# An antibody Fv against a fibronectin type-III domain of usherin

The binder covered a patch of β-strands and adjoining loops on a fibronectin type-III domain of human usherin. The patch mixed aliphatic and aromatic side chains with acidic residues and exposed backbone.

Target: APMDLNSPVLKALGSACIEIKWMPPEKPNGIIINYFIYRRPAGIEEESVLFVWSEGALEFMDEGDTLRPFTLYEYRVRACNSKGSVESLWSLTQTLEA

Starting Fv: VH: QVQLQESGPGLVKPSETLSLTCTVSGFSVSKYGVHWVRQAPGKGLEWLGVIRYDRTPIYNTPFTSRLTISVDTSKNQFSLKLSSVTAADTAVYYCARLLQQRNPHWGQGTLVTVSS VL: EIVLTQSPDFQSVTPKEKVTITCRASQSVNRFLHWYQQKPDQSPKLLIKHATTLASGIPSRFSGSGSGTDFTLTINSLEAEDAATYYCQQFYNLPLTFGQGTKLEIK

In silico complex, binder last:
């Protein structure tokens, strides 16, 4: 299984726009075939799979009407190879005011 | 505008190597990869593999011994080579950008017939 | 590998009727499933993204529902131009896989 996955780097770009960037696990232990990006509002333990990566650069632009202005959100990444997966810790950011 | 266009010979003899190119425009080959999908006449769609932004290819299991997918970033071209072909490899071959967040973009497809 | 099984394989339909096509996944794909329409000699055209979202430029008579393992494509009032083959495709895990297709013809 992969090991040592750093939390994603977040940049709030607007009231409904957050840029997420991440790096591969420090120890991939094979070829990483998928990344899963999770989001939750801060203080809520429920999370949802926001994005599934398969081909492009390790970045994702979370934007649209599911984000509220001036609101705290947390993101984490899960990296998968053929043998298993590893999850990062959560990173936190706040959307800008409208 | 994202565009993908497949090209290559329409006829390949059995046991030889099928070789195709996919020329792309409207996106950065350093940030996006390309998938290859084929469709035998009258049949469904079959995923062959992907080459990712970092030039790492990933192949569907049945093709791992015969398939090579690559990219030439200076020409904005992706390539597919399938060795030791048989009549079962007769199909329309597509290259496509299949990002989950953005709409997929498919090439027009190119028919390759494997026949003596 | 995630197997997608569509039903029916083929259906002959009358214009204005409601058509339902199902896609069942062998394991959960969450909402990461697309529906495509393909007409002869054309590449697949996106109809529904992420199981439920109508793609840009697609008429509102098309809709999608479901999540996890059971998905449905609905055409609420079939038009002659909807004669085509329809595919579901999961993009939750590699390898990407497609349903076997559902061919619709006009009576």
């Amino acid at each position: 299984a992969p090991m040592d996955l750093n939390s994603p780097v977040l940049k709030a770009l607007g009231s409904a726009c957050i840029e997420i960037k991440w790096m591969p696990p420090e120890k991939p232990n094979g070829i990483i075939i998928n990344y899963f990006i999770y989001r939750r509002p801060a203080g809520i333990e429920e999370e949802s799979v926001l994005f599934v990566w398969s081909e492009g650069a390790l970045e994702f632009m979370d934007e649209g009407d599911t984000l509220r202005p001036f609101t705290l959100y947390e993101y984490r990444v899960r990296a998968c190879n053929s043998k298993g997966s590893v999850e990062s810790l959560w990173s936190l950011t706040q959307t800008l005011e409208a | 505008q994202v565009q993908l266009q497949e090209s290559g010979p329409g006829l390949v003899k059995p046991s030889e190597t099928l070789s195709l190119t996919c020329t792309v425009s409207g996106f950065s080959v350093s940030k996006y990869g390309v998938h290859w999908v084929r469709q035998a006449p009258g049949k469904g769609l079959e995923w062959l593999g992907v080459i990712r932004y970092d030039r790492t290819p990933i192949y569907n299991t049945p093709f791992t011994s015969r398939l090579t997918i690559s990219v030439d970033t200076s020409k904005n071209q992706f390539s597919l080579k399938l060795s030791s072909v048989t009549a079962a490899d007769t199909a329309v071959y597509y290259c496509a950008r299949l990002l989950q967040q953005r709409n997929p973009h498919w090439g027009q497809g190119t028919l390759v017939t494997v026949s003596s | 590998e995630i197997v997608l099984t569509q039903s029916p394989d083929f259906q002959s339909v009358t214009p204005k009727e409601k058509v339902t096509i199902t896609c069942r996944a062998s394991q959960s794909v969450n909402r990461f499933l697309h529906w495509y329409q393909q007409k002869p000699d054309q590449s697949p055209k996106l109809l529904i993204k992420h199981a439920t979202t109508l793609a840009s430029g697609i008429p509102s008579r098309f809709s999608g529902s479901g999540s996890g393992t059971d998905f449905t494509l609905t055409i609420n009032s079939l038009e002659a131009e909807d004669a085509a083959t329809y595919y579901c495709q999961q993009f939750y895990n590699l390898p990407l896989t497609f349903g076997q297709g559902t061919k619709l013809e006009i009576k």

Nothing was tested at the bench, so all structures and changes in binding are computed predictions. Residues are numbered sequentially along each chain, without an antibody numbering scheme, and binder residues are marked VH or VL. Each mutant was made from and compared with the reference, the best design up to that point.

## VH Q101S with VL N30M/F91V

VH Gln101, in CDR-H3, lay against target Phe60 and hydrogen-bonded to the Met61 backbone. VL Asn30 and Phe91 only grazed target Val49 and Val52, respectively. Predicted binding weakened relative to the reference.

VH Ser101 kept the Phe60 contact but lost the hydrogen bond, plausibly for lack of reach. VL Met30 packed against target Val49, and VL Phe32 gained target Leu50. The setback could not be assigned to any single mutation.

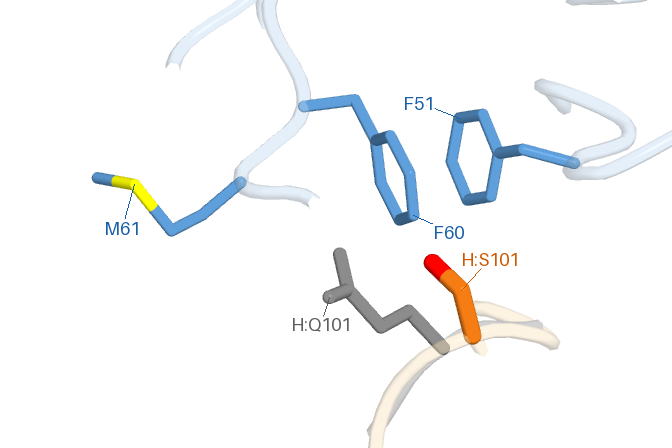
VH Q101S beside target Phe51, Phe60 and Met61, with the old side chain gray, the new one orange and target residues blue. The close-ups each come from a single predicted structure, whose polar contacts are dashed; the description keeps to bonds found in a majority of the models.

## VH L98H

VH Leu98, in CDR-H3, hydrogen-bonded through its backbone to target Glu55. The L98H mutant's affinity was estimated to be lower than that of the reference.

Histidine preserved that bond, but VL Arg31 lost its hydrogen bonds to the backbone of target Val49 and Leu50. The polar ring may have altered how the Fv sat on the strand.

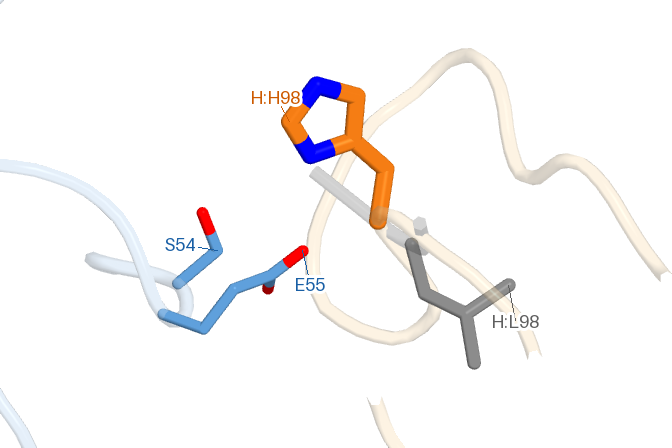
VH L98H near target Ser54 and Glu55.

## VH L98G/Q101S

These mutations replaced VH Leu98, whose backbone bonded to target Glu55, and VH Gln101, which engaged target Phe60 and Met61. Predicted binding went down sharply.

The complex could not be modelled reliably, leaving no contacts to interpret. Shrinking both side chains may have loosened CDR-H3 in this sequence background.

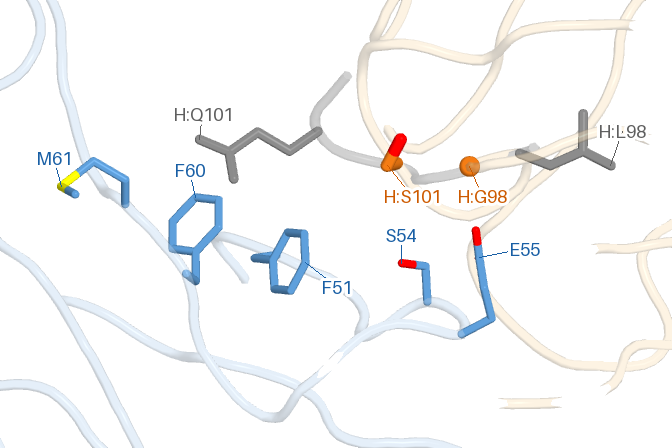
VH L98G/Q101S with target Phe51, Ser54, Glu55, Phe60 and Met61.

## VH T56V/L98G with VL F91V

VH Thr56, in CDR-H2, had no stable target contact. The VH Leu98 backbone bonded to target Glu55, and VL Phe91, in CDR-L3, brushed target Val52. The prediction was for improved binding, and this mutant became the reference.

VH Gly98 kept the backbone bond, VH Val56 just reached target Ile31, and VL Val91 remained marginal. VH Gln101 left target Phe60 and Met61 to bond with the Val52 backbone, while VH Gln100 shifted its packing from target Phe51 to Ser54. Removing bulk may have let CDR-H3 resettle, although no mutation could be credited alone.

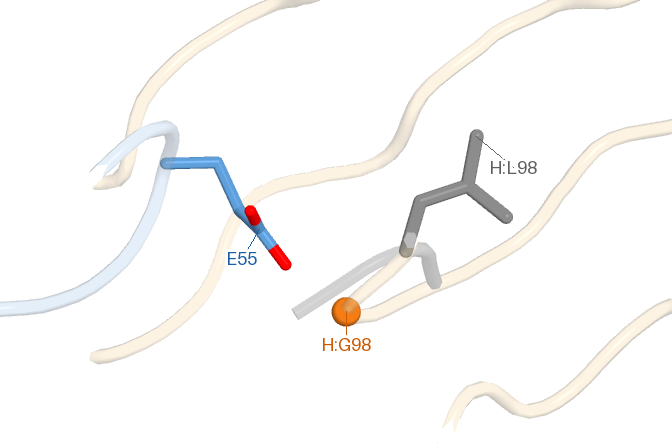
VH L98G beside target Glu55.

## VH R52Y

VH Arg52, in CDR-H2, hydrogen-bonded to the backbone of target Ile32 and rested against Trp53 and Glu55. The R52Y mutant's affinity was estimated to be far below that of the reference.

No dependable binding pose emerged. Tyrosine can pack against tryptophan, but it probably could not replace arginine's flexible reach and positive charge beside a glutamate.

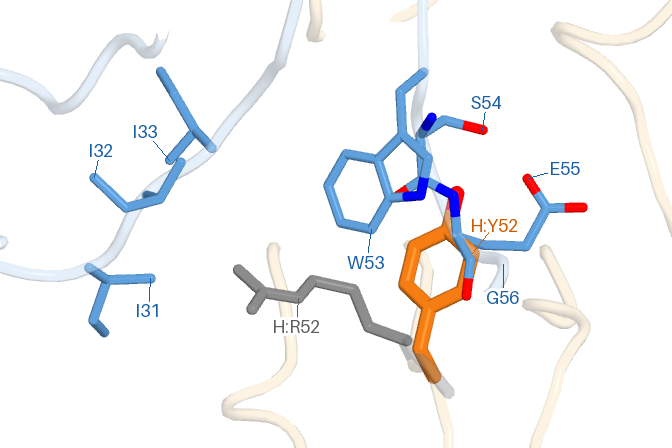
VH R52Y laid onto the reference pose, near target Ile32, Trp53 and Glu55.

## VH R52E

This mutation reversed the charge of the same arginine, which bridged target Ile32, Trp53 and Glu55. Modelled binding fell steeply.

Again the Fv could not be placed with confidence. Glutamate cannot donate a hydrogen bond to a backbone carbonyl and would be expected to repel target Glu55. Together with R52Y, this suggested a need for arginine's particular chemistry.

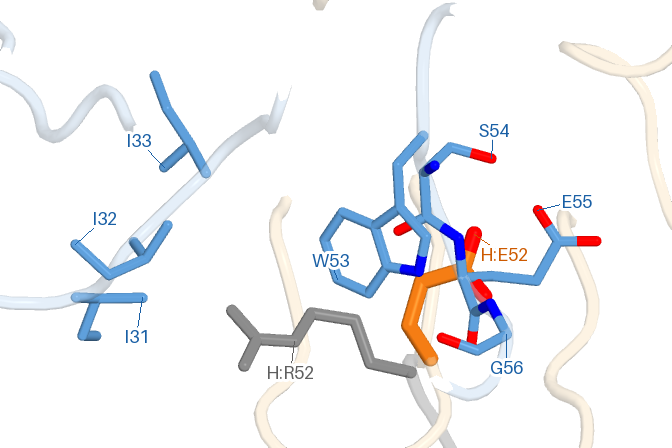
VH R52E superimposed on the reference pose, near target Ile32, Trp53 and Glu55.

## VL Y92L

VL Tyr92, in CDR-L3, packed against target Phe36 and Val52, and its backbone bonded to target Asn34. Computed binding improved, and Y92L was carried forward.

Leucine retained the Phe36 and Asn34 contacts but not Val52. VH Gln101 lost target Phe51 and Val52, and VL Arg31 lost its bond to the target Val49 backbone. These losses did not explain the gain, though a smaller hydrophobic side chain may have fitted more easily against Phe36.

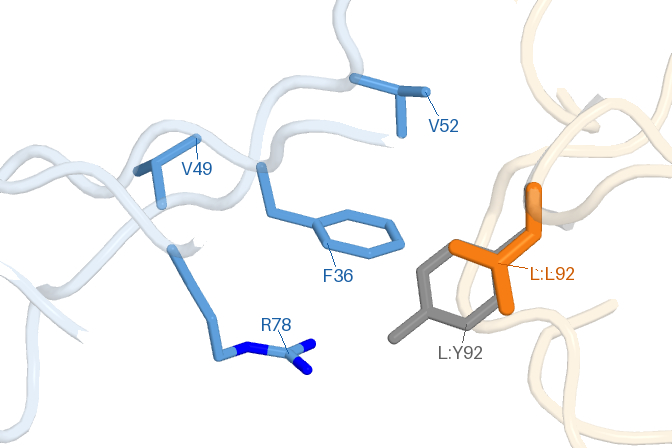
VL Y92L among target Phe36, Val49, Val52 and Arg78.

## VH Y32H

VH Tyr32, in CDR-H1, made only glancing contact with target Gly56. The mutant's estimated affinity was close to that of the reference, which was retained.

Histidine lightly touched target Glu55 and Gly56. Neither ring appeared to contribute much to the interface.

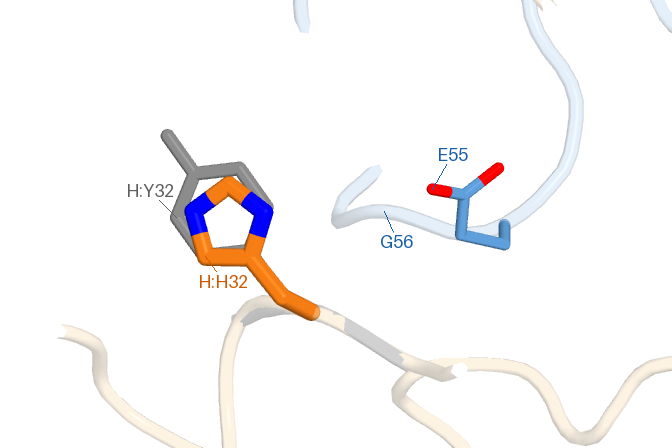
VH Y32H near target Glu55 and Gly56.

## VH Y53D

VH Tyr53, in CDR-H2, lay across target Gly56, Ala57 and Leu58 and shared a backbone-to-backbone hydrogen bond with Glu55. With Y53D, predicted binding dropped a long way.

Aspartate still met target Gly56 and bonded to the Ala57 backbone, but tyrosine's other contacts disappeared. VH Arg52 gained bonds to the backbone of target Ile33 and Ser54, VH Val56 packed against target Ile31, and VL Leu92 lost target Asn34. The new contacts apparently could not offset exchanging a broad ring for a negative charge on an acidic loop.

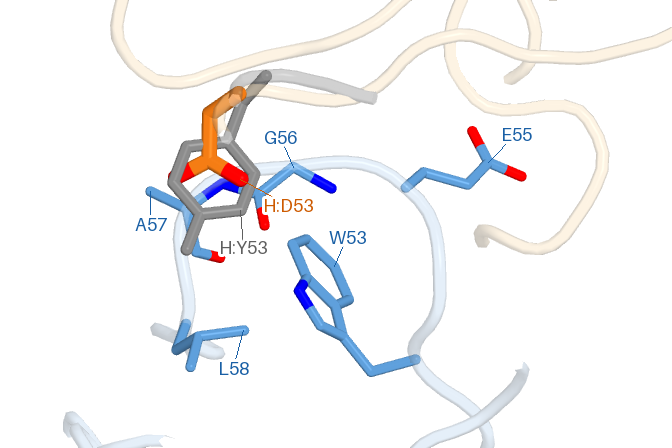
VH Y53D with target Trp53, Glu55, Gly56, Ala57 and Leu58.

## VH V34I

VH Val34, in CDR-H1, scarcely reached target Glu55. Binding was predicted to be essentially unchanged, and valine stayed.

Isoleucine made no persistent target contact. This position usually faces the antibody core, which presumably accommodated the extra carbon.

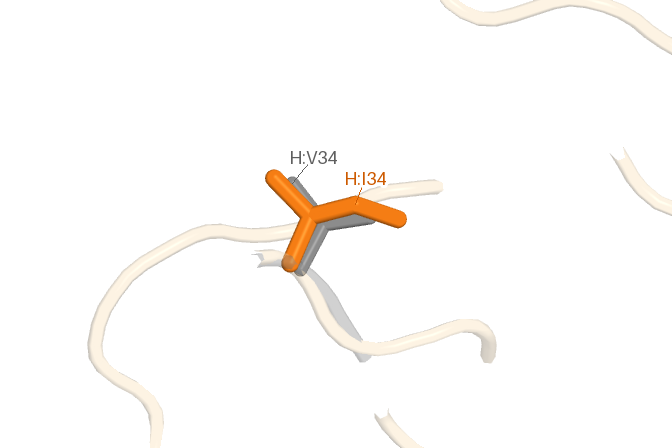
VH V34I, with no target residue close enough to be drawn.

## VL N30W

VL Asn30, in CDR-L1, skimmed target Leu50. The N30W mutant's affinity was estimated to be lower than the reference's.

Tryptophan packed against Leu50, so the contacts did not account for the decline. Added hydrophobic contact here was not enough to improve the prediction.

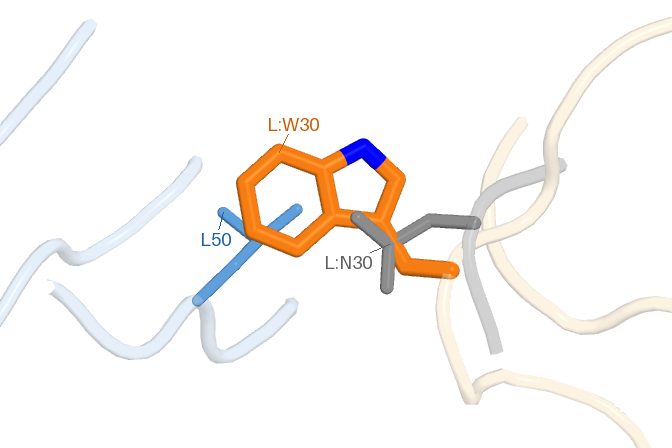
VL N30W beside target Leu50.

## VH V34W/V56F

VH Val34 and Val56 made slight contact with target Glu55 and Ile31, respectively. With both turned aromatic, modelled binding went down sharply.

No reliable pose was found. Tryptophan may have overfilled a core position that tolerated isoleucine, or phenylalanine may have crowded target Ile31, but neither was tried alone.

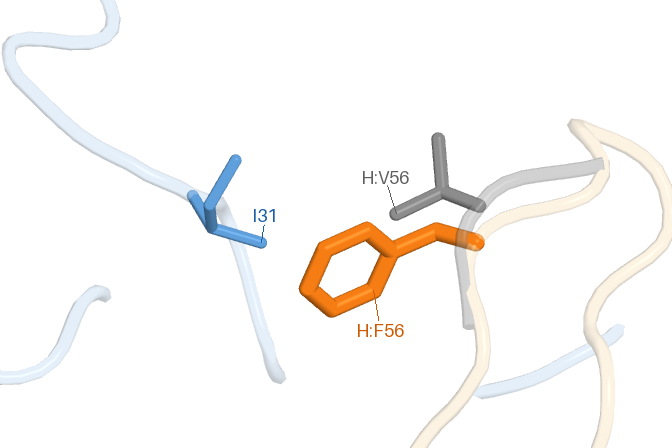
VH V56F beside target Ile31.

## VH G33D/G98R

VH Gly33, in CDR-H1, grazed target Glu55, to which the VH Gly98 backbone was bonded. The prediction was for greatly weakened binding.

The modelled complex was too uncertain to show contacts. Aspartate could have repelled Glu55, and either new side chain could have taken up room that the target loop needed.

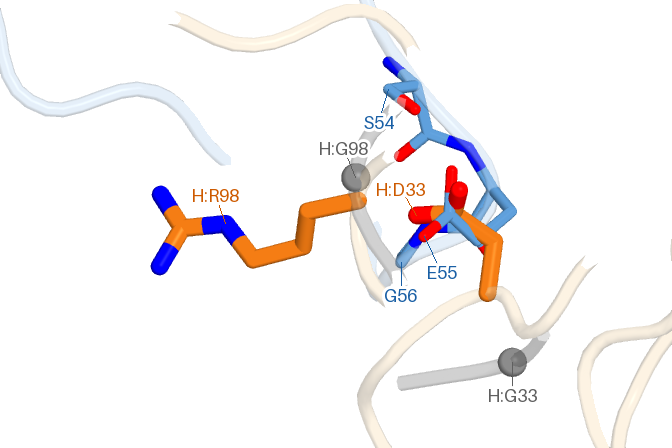
VH G33D/G98R laid onto the reference pose, with target Ser54, Glu55 and Gly56.

## VH Q101S with VL N93E

VH Gln101 now rested against target Ser54, while VL Asn93, in CDR-L3, brushed target Asn34 and Phe36. This mutant's affinity was estimated to be higher than that of the reference, and both mutations were kept.

VH Ser101 and VL Glu93 touched those same partners only lightly. VH Gln100 gained packing with target Val52 and a bond from its backbone to target Ser54. VH Val56 settled against target Ile31, while VL Leu92 lost its bond to target Asn34. Serine may have cost less than in earlier mutants because the bond to target Met61 was already gone, but its effect could not be separated from that of N93E.

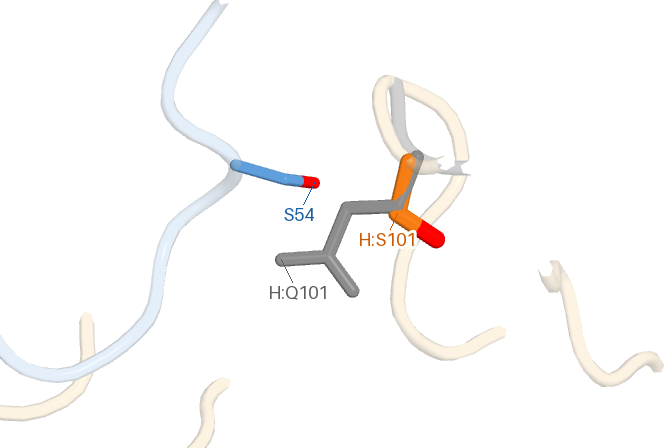
VH Q101S beside target Ser54.

## VH K31Y with VL L92D

VH Lys31, in CDR-H1, formed a salt bridge with target Glu59 and a backbone-to-backbone bond with Ala57. VL Leu92 leaned on target Phe36. Predicted binding fell far below the reference.

The mutant had no trustworthy pose. Losing the salt bridge and placing a charge against phenylalanine were both plausible causes.

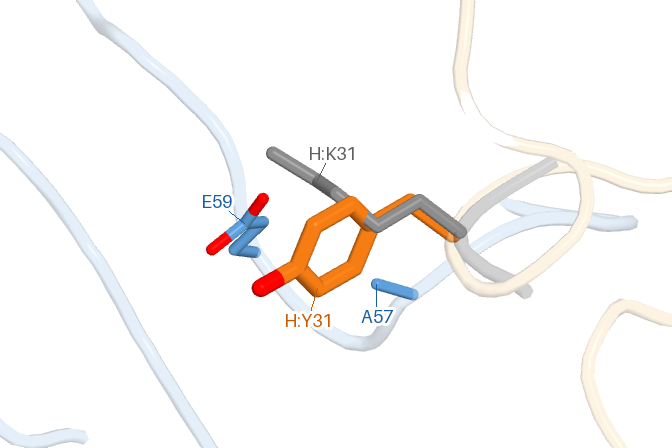
VH K31Y near target Ala57 and Glu59.

## VH R97N with VL N30M/L94D

VH Arg97, in CDR-H3, only just met target Glu55. VL Asn30 packed against target Leu50, and the VL Leu94 backbone bonded to target Asn34. Computed binding weakened greatly.

VH Asn97 hydrogen-bonded to target Glu55, and VH Arg52 gained packing there. However, VL Met30 and Asp94 had no lasting contacts, VH Val56 and Ile58 lost their packing with target Ile31, and VH Gln100 lost target Val52. The gains at Glu55 were probably outweighed by this wider loosening.

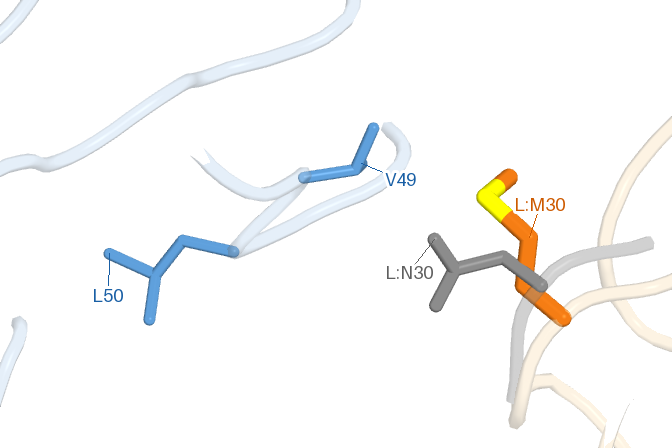
VL N30M near target Val49 and Leu50.

## VH G98Y/L99E

The VH Gly98 backbone bonded to target Glu55, and VH Leu99 lightly touched target Ser54 and Glu55. With G98Y/L99E, predicted binding went down steeply.

Both new residues merely grazed Glu55, and the backbone bond was lost. VH Gln100 reached target Gly56 and Ala57, while VH Val56 and Ile58 lost their packing on the target's Ile31–Ile33 patch. Added bulk, charge repulsion or both may have displaced the Fv.

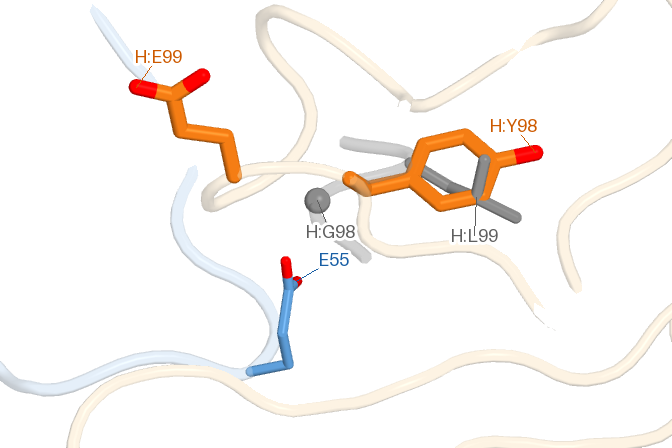
VH G98Y/L99E near target Glu55, with the reference binder laid onto the new pose.

## VH T56V/L98G/Q101S with VL F91V/Y92L/N93E

The best design combined these mutations. It had a confidently modelled interface and was predicted to bind far better than the starting Fv.

Final Fv: VH: QVQLQESGPGLVKPSETLSLTCTVSGFSVSKYGVHWVRQAPGKGLEWLGVIRYDRVPIYNTPFTSRLTISVDTSKNQFSLKLSSVTAADTAVYYCARGLQSRNPHWGQGTLVTVSS VL: EIVLTQSPDFQSVTPKEKVTITCRASQSVNRFLHWYQQKPDQSPKLLIKHATTLASGIPSRFSGSGSGTDFTLTINSLEAEDAATYYCQQVLELPLTFGQGTKLEIK

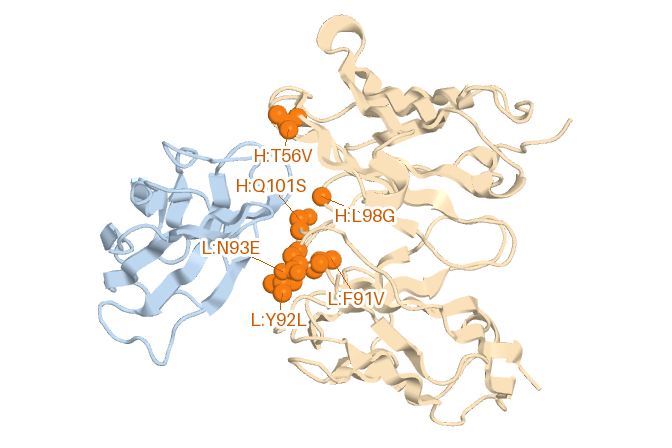
The final complex, with the target pale blue, the binder pale orange and side chains that differ from the start as orange spheres.

## What the predictions favored

The modelled interface centered on the target loop from Trp53 to Leu58. The clearest preferences were for arginine at VH 52, linking target Trp53 to the Ile32 backbone, and tyrosine at VH 53, covering the loop. Target Glu55 was held by VH His35, VH Val50 and the VH Gly98 backbone, with VH Gln100 engaging target Val52 and Ser54 nearby. VH Lys31 supplied a positive charge for target Glu59, although its contribution was never isolated.

Around that loop, the best design placed hydrophobic side chains on hydrophobic patches: VH Val56 and Ile58 on target Ile31 and Ile33, VL Phe32 on target Leu50 to Val52, and VL Leu92 on target Phe36, where leucine was favored over tyrosine. Glycine at VH 98 and serine at VH 101 were favored only in certain combinations, so they are best kept with their accompanying mutations.

The predictions went against mutants that put acidic residues near target Glu55 or at VL 92 and 94, or bulky ones at VH 98 and VL 30, though much of that evidence came from combined mutations. Overall, they favored preserving the CDR-H2 anchors and trimming nearby bulk over adding large side chains.